Biochemist: What surface does the binder cover on YdfH, the putative HTH-type transcriptional regulator from Stieleria varia?

The target: MISGDLAGGDRLVTQDLVNELNVSATPVREALAVLAGLGVVDLLPNRGAVIHQFTRREIRDISRVRRALECEAIRGACGRIPPSQLRHLEAEFERLSQSPIKGQRGINKARTLDTQLHDAIRQNCANAFLIRELERLGHLFRSFRDASWNDASSRNDSDRLAEEAAEHLLIVQSLRRKDSKAAVRHLSRHIAASSRYWSRVVEQGG

The starting binder: SRKFAFIRLLAKRLSSGGDLDPEEVAFILLPYVVFRFFYSRSDDDDDEDDFDELERELIRDWVEAFKARR

Backbone model:
Amino acid sequence: MISGDLAGGDRLVTQDLVNELNVSATPVREALAVLAGLGVVDLLPNRGAVIHQFTRREIRDISRVRRALECEAIRGACGRIPPSQLRHLEAEFERLSQSPIKGQRGINKARTLDTQLHDAIRQNCANAFLIRELERLGHLFRSFRDASWNDASSRNDSDRLAEEAAEHLLIVQSLRRKDSKAAVRHLSRHIAASSRYWSRVVEQGG
Amino acid sequence: SRKFAFIRLLAKRLSSGGDLDPEEVAFILLPYVVFRFFYSRSDDDDDEDDFDELERELIRDWVEAFKARR
Repeated sequence: MISGDLAGGDRLVTQDLVNELNVSATPVREALAVLAGLGVVDLLPNRGAVIHQFTRREIRDISRVRRALECEAIRGACGRIPPSQLRHLEAEFERLSQSPIKGQRGINKARTLDTQLHDAIRQNCANAFLIRELERLGHLFRSFRDASWNDASSRNDSDRLAEEAAEHLLIVQSLRRKDSKAAVRHLSRHIAASSRYWSRVVEQGG
Repeated sequence: SRKFAFIRLLAKRLSSGGDLDPEEVAFILLPYVVFRFFYSRSDDDDDEDDFDELERELIRDWVEAFKARR
């Protein structure tokens, strides 16, 4: 912890990233600009970046953007997702909601299925601009998801994973019925519930 | 250093050298940045066995997501 790392672990020094990733400084600086555009870092001129400290308000704002984009995507994807894919997801979410798997194995299973559902919605929404935006922002949303689930696990809050599986089940069942209004409603509620968990981690860290 | 072990391992698994463009570098850094935001809010320097396990699972998940992009 000498000279170049005054903020401790919340700082990204350009030269450290160059050395650790074995890439030149140009793609590193450009990557940090991409991350700054997402609001997850604050740039330091010629010195890298500082990891952004999110507030509860910012988590709410991110979640409102997520809801707007994903609800439009599910409206377009309704009726377009392969039925066999929906049947598979339904069986898996039903199993998890009724018999949650404890510990890291449960988190890994939930992570995989959550990603599969959101990817199916994005990939089938028939809107190339929406597909690109959700791909870009989806990595941010998954990162928040993973952080919040790790926090819930550390608190022995195993009910959240079963609750999320039940939320996902309602979404999949609506898609199977081709009920666009119900699909949008259940997805919106799921995003709101996730936002409360994301906000909890920020408040307790603050 | 330890704080870059996660990023280094992820970069190694997604590349066969120093052949990463800026979007790939951002993709590698994003989960680390978000995870550190949530878990570096205090002066936490304990051995990170759970953190290492989380790092391994995040790497696996993100490698699969990266391959699906291509």

Structural biologist: A mostly helical one. The binder's second helix crosses the target's hydrophobic L17, A31, L35 and V40 and reaches F144 and A147, while its outer helices meet more polar edges. Every complex here is a model, and every binding outcome a prediction drawn from it.

Biochemist: Changes are to the binder, contacts are with the target, and each round is compared with the best design so far, the reference. What about F27D with F38M?

Structural biologist: F27 rests on H139, and F38 on F144, A147, V201 and V202. The pair gives a predicted loss, with no reliable pose. Giving up aromatic packing at either position could be responsible.

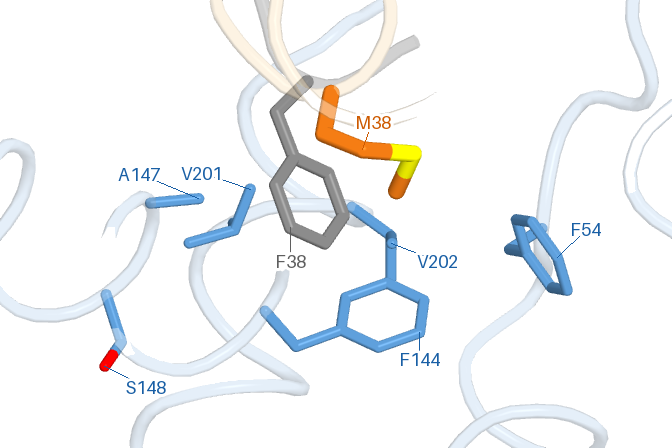
F38M near target F144, A147 and V201, with the old side chain gray, the new orange and target residues blue. Here and below, any dashes link polar atoms that lie close in one sampled model; some don't hold up in repeat predictions, and the text doesn't count them.

Biochemist: And F37R with F38I?

Structural biologist: F37 lies against H52, Q53, F54 and V202, next to the F38 patch. The prediction is essentially unchanged, so the reference stays. R37 moves to D5 and I38 to N150, suggesting these rings are not indispensable here.

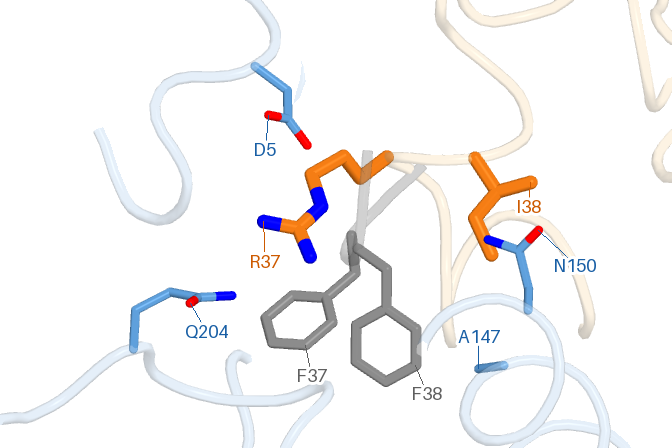
F37R and F38I near target D5 and N150.

Biochemist: F4D, F37V and Y39M together?

Structural biologist: Besides F37, that replaces F4, which covers D16, L17 and E20, and Y39, which hydrogen-bonds to N150 and the backbone of A147 and D151. A predicted loss follows, and placement is uncertain. Aspartate may be repelled by the acidic residues, and methionine lacks tyrosine's hydroxyl.

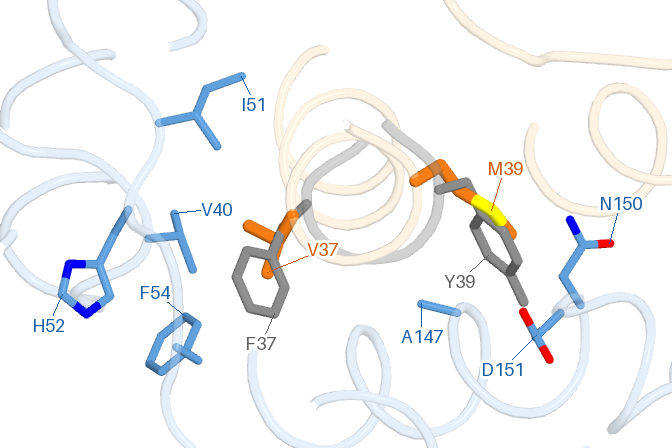
F37V and Y39M near target F54, A147 and N150.

Biochemist: What happens with V25D and A26L?

Structural biologist: Both original residues touch A31, and A26 also meets the target's V34 and L35. The predicted loss is large, without a trustworthy pose. Burying a charge or crowding this close-fitting patch could each explain it.

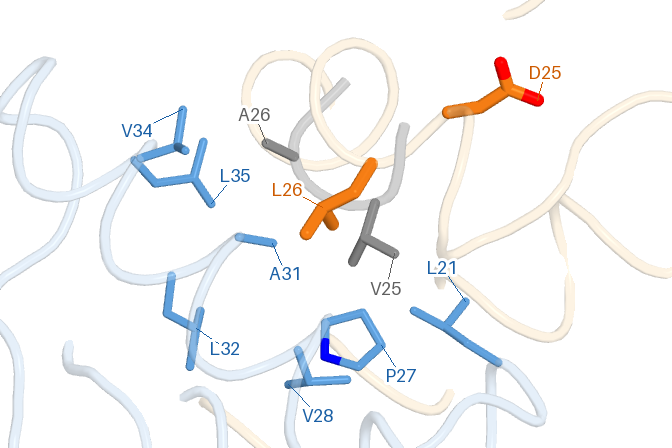
V25D and A26L near target A31, V34 and L35.

Biochemist: P22N with V34S?

Structural biologist: P22 sits on P27 and E30, and the binder's V34 on S143 and F144. This is a predicted loss, again with no dependable pose. Both replacements are polar and may sacrifice nonpolar packing.

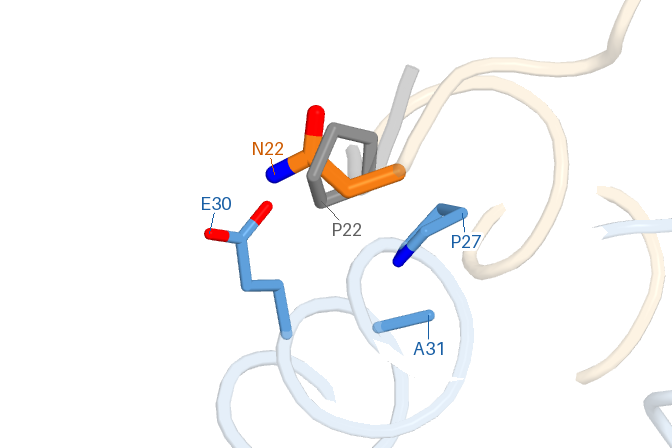
P22N near target P27, E30 and A31.

Biochemist: How about A26T with D45R?

Structural biologist: A26 faces A31, V34 and L35, while D45, in a loop, has no lasting contact. They bring a predicted gain and enter the reference. T26 keeps A31 and V34, and R45 finds no steady partner. Threonine may fit more snugly, but the contacts don't settle the cause.

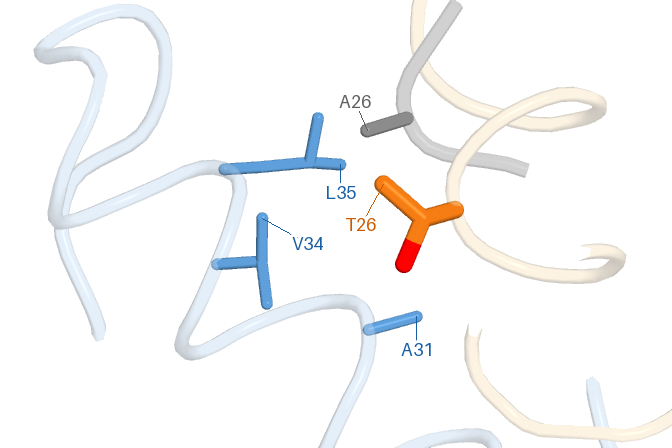
A26T near target A31, V34 and L35.

Biochemist: L29Y alone?

Structural biologist: L29 nestles against L17 and L35. Tyrosine causes a large predicted loss and leaves no convincing pose. Its ring and hydroxyl are probably too bulky and polar for this leucine-lined site.

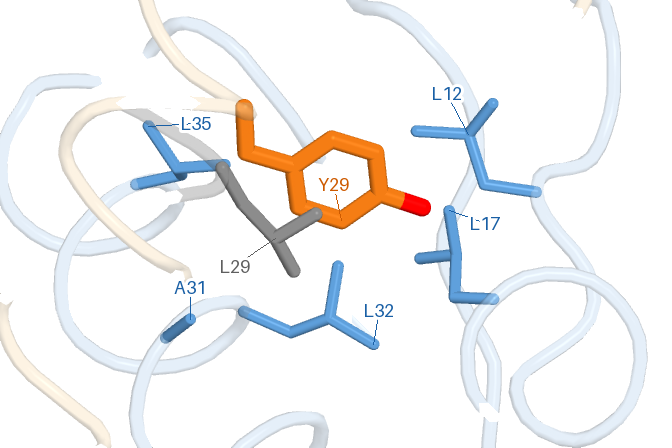
L29Y near target L17, L32 and L35.

Biochemist: And R36L?

Structural biologist: In the reference, R36 forms a salt bridge with D10. The result is a predicted loss. L36 makes no stable contact and the binder's F37 leaves I51, so arginine's reach and charge likely help hold this edge.

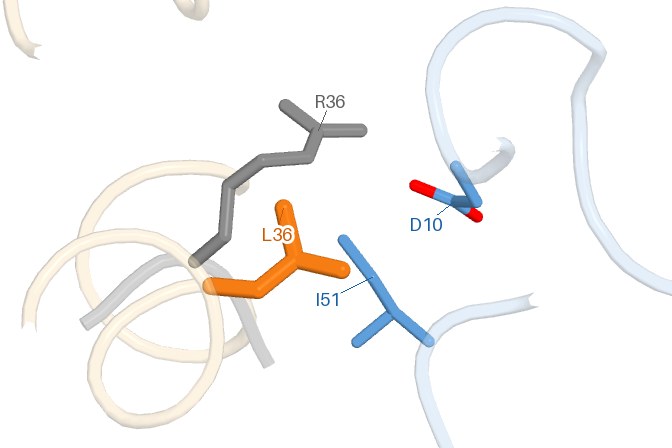
R36L near target D10 and I51.

Biochemist: What of F38V, S42V and D61E?

Structural biologist: F38 now touches F144 and A147, and the other two have no regular partner. The trio earns a predicted gain and is kept. V38 retains A147, V42 stays free, and E61 grazes R111. Glutamate's longer reach may help, though no change is isolated.

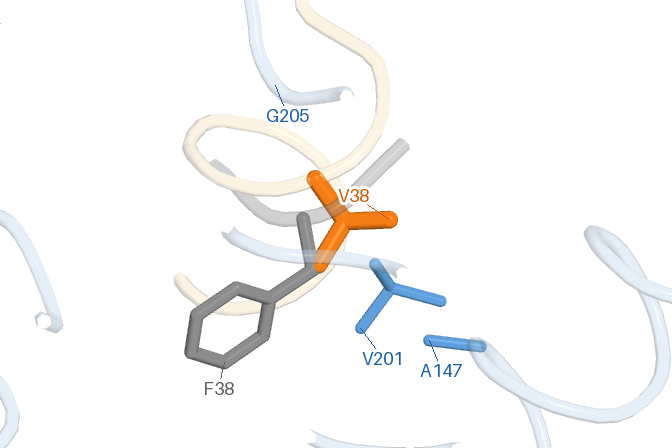
F38V near target A147 and V201.

Biochemist: A65E by itself?

Structural biologist: A65 makes no sustained contact. The change yields a predicted loss. E65 hydrogen-bonds to H139, but the binder sits differently, and the rearrangement may cost more than the bond returns.

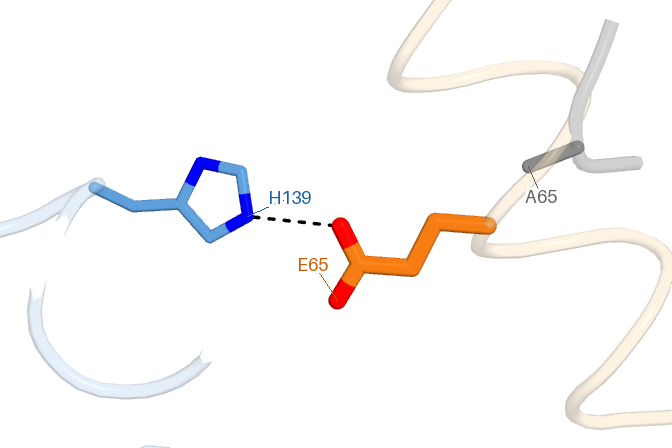
A65E near target H139.

Biochemist: V34H with D46M?

Structural biologist: The binder's V34 lies on S143 and F144, and D46 has no steady partner. A predicted gain makes this the reference. The pose shifts: H34 touches R142 and hydrogen-bonds to S143 and D146, while M46 meets N150. Histidine plausibly suits this polar stretch, though methionine may share the credit.

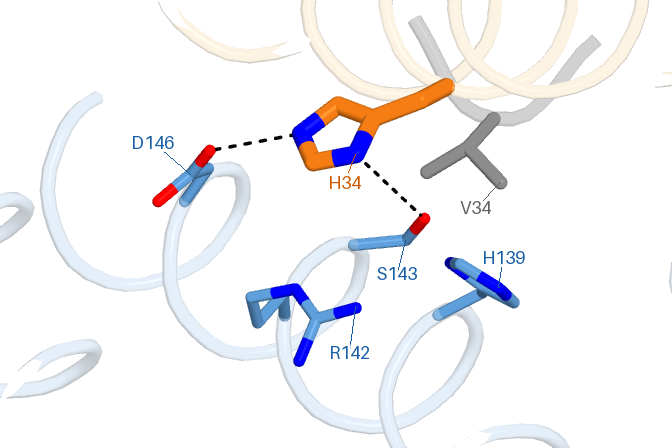
V34H near target R142, S143 and D146.

Biochemist: What does R41A do?

Structural biologist: R41 leans on A147 and V201, hydrogen-bonding to the latter's backbone. Trimming it produces a predicted gain, which is carried forward. A41 still touches V201, and the binder's Y32 and R36 now reach L6. The smaller side chain may let the helix settle better.

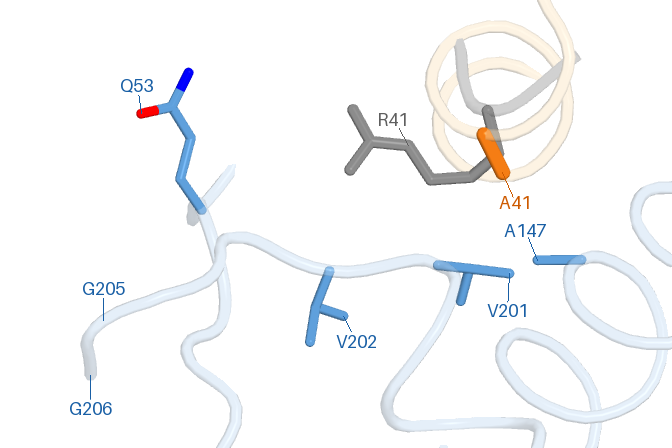
R41A near target A147, V201 and V202.

Biochemist: V33A, S40R and L54V?

Structural biologist: V33 sits on V40 and I51, the binder's S40 is free, and L54 brushes Q104. Together they give a large predicted loss. A33 hardly reaches its partners, V54 still brushes Q104, and R40 pairs with D10. That salt bridge may not repay weaker hydrophobic packing.

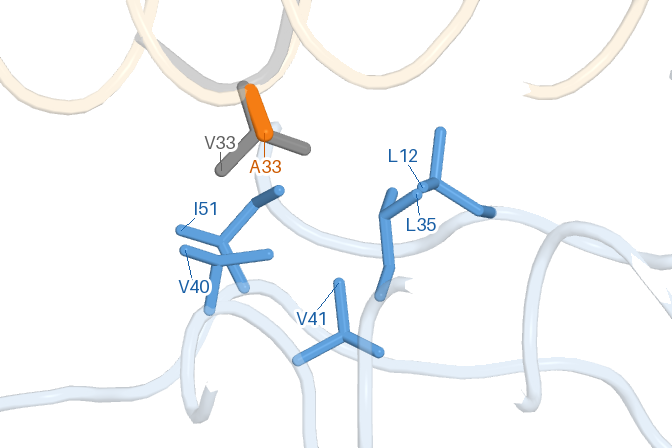
V33A near target V40 and I51.

Biochemist: And S40R with P22D and D52S?

Structural biologist: Of these, only P22 has steady contacts, with P27 and E30. Here the predicted loss is large. D22 puts its negative charge beside E30, R40 skims D5, and S52 stays free. Repulsion is plausible, but S40R appears in both this round and the previous one, so it is also suspect.

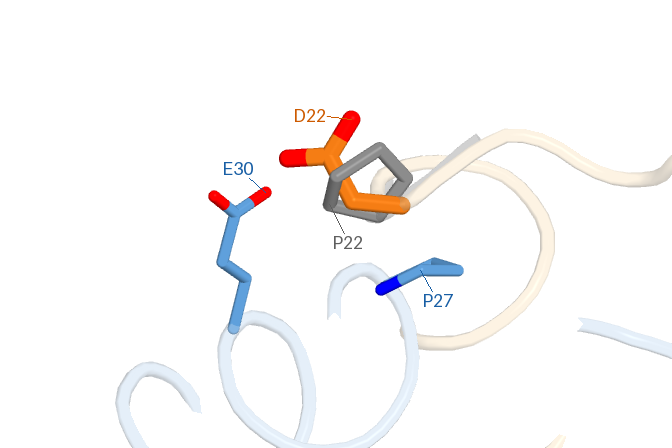
P22D near target P27 and E30.

Biochemist: F4K, A41K and R69Y?

Structural biologist: F4 covers D16 and E20, A41 touches V201, and R69 pairs with E135. A large predicted loss results. K4 keeps only E20, Y69 loses the salt bridge, and K41 recreates arginine's old contacts. Renewed bulk there could hurt, as could either other change.

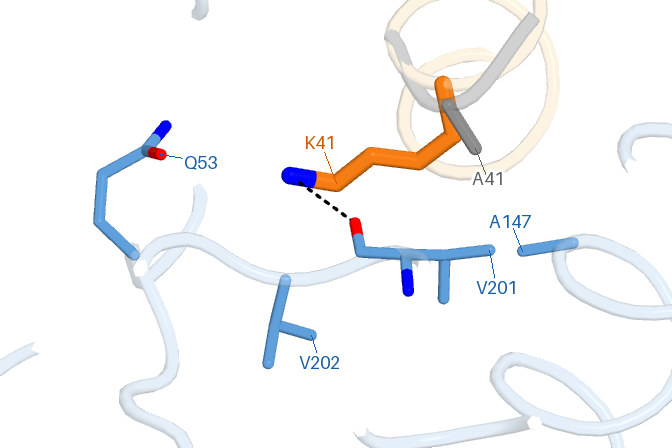
A41K near target A147 and V201.

Biochemist: F37L with F51Y?

Structural biologist: F37 now fills a site among S143, F144, A147, V201 and V202, and the binder's F51 touches I2. The models show a large predicted loss. L37 meets only I51, and Y51 leaves I2. In this pose, leucine may be unable to replace the ring.

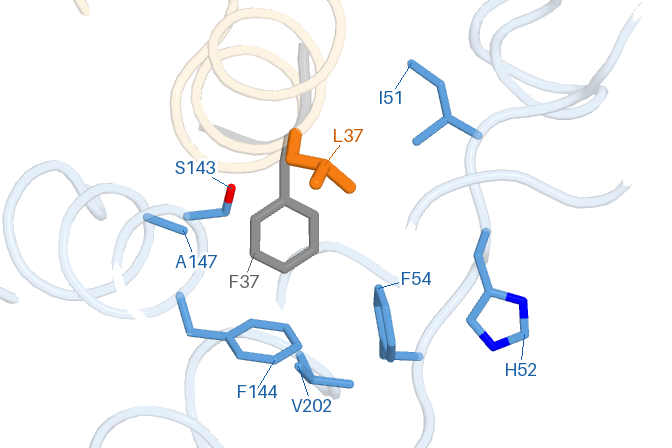
F37L near target I51, F144 and V202.

Biochemist: I7L with A65E?

Structural biologist: I7 contacts L21, and A65 has no stable partner. It comes out as a predicted loss. L7 adds E20 and E65 pairs with R142, but the binder's L29 leaves L35 and Y32 leaves L6. As before, glutamate at 65 may gain a contact at the expense of overall fit.

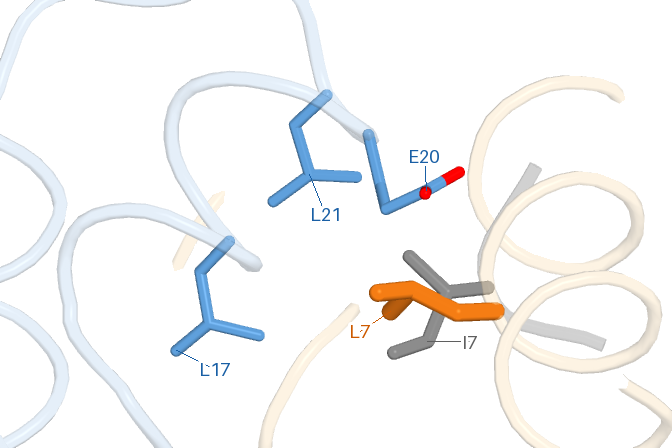
I7L near target L17, E20 and L21.

Biochemist: Which design is best overall?

Structural biologist: The reference from the R41A round, also carrying A26T, V34H, F38V, S42V, D45R, D46M and D61E. It shows a large predicted gain over the start, with a confidently modelled interface.

Its sequence: SRKFAFIRLLAKRLSSGGDLDPEEVTFILLPYVHFRFVYSAVDDRMDEDDFDELERELIREWVEAFKARR

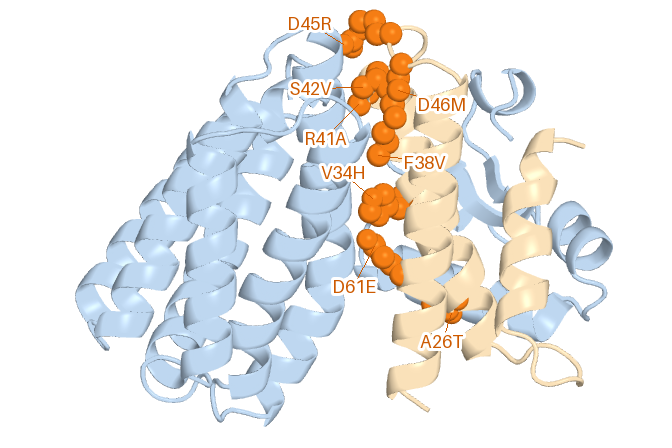
The final complex, target pale blue and binder pale orange, with side chains that differ from the start as orange spheres.

Biochemist: So what does this target want?

Structural biologist: The predictions favor a closely fitted, largely hydrophobic second helix on the binder: P22, V25, a small residue at 26, L29, V33 and, in the final pose, an aromatic at 37. Histidine at 34 suits the target's S143 and D146, and alanine beats arginine at 41. Arginine is preferred to leucine at 36. Around the rim, the binder's R8, R45, E61 and R69 pair with the target's E20, D151, R111 and E135.

They disfavor tyrosine at 29 and glutamate at 65. Less certainly, since those changes came in groups, avoid aspartate at 22 or 25 and arginine at 40. An extra hydrogen bond or salt bridge seems worth little if the central packing suffers.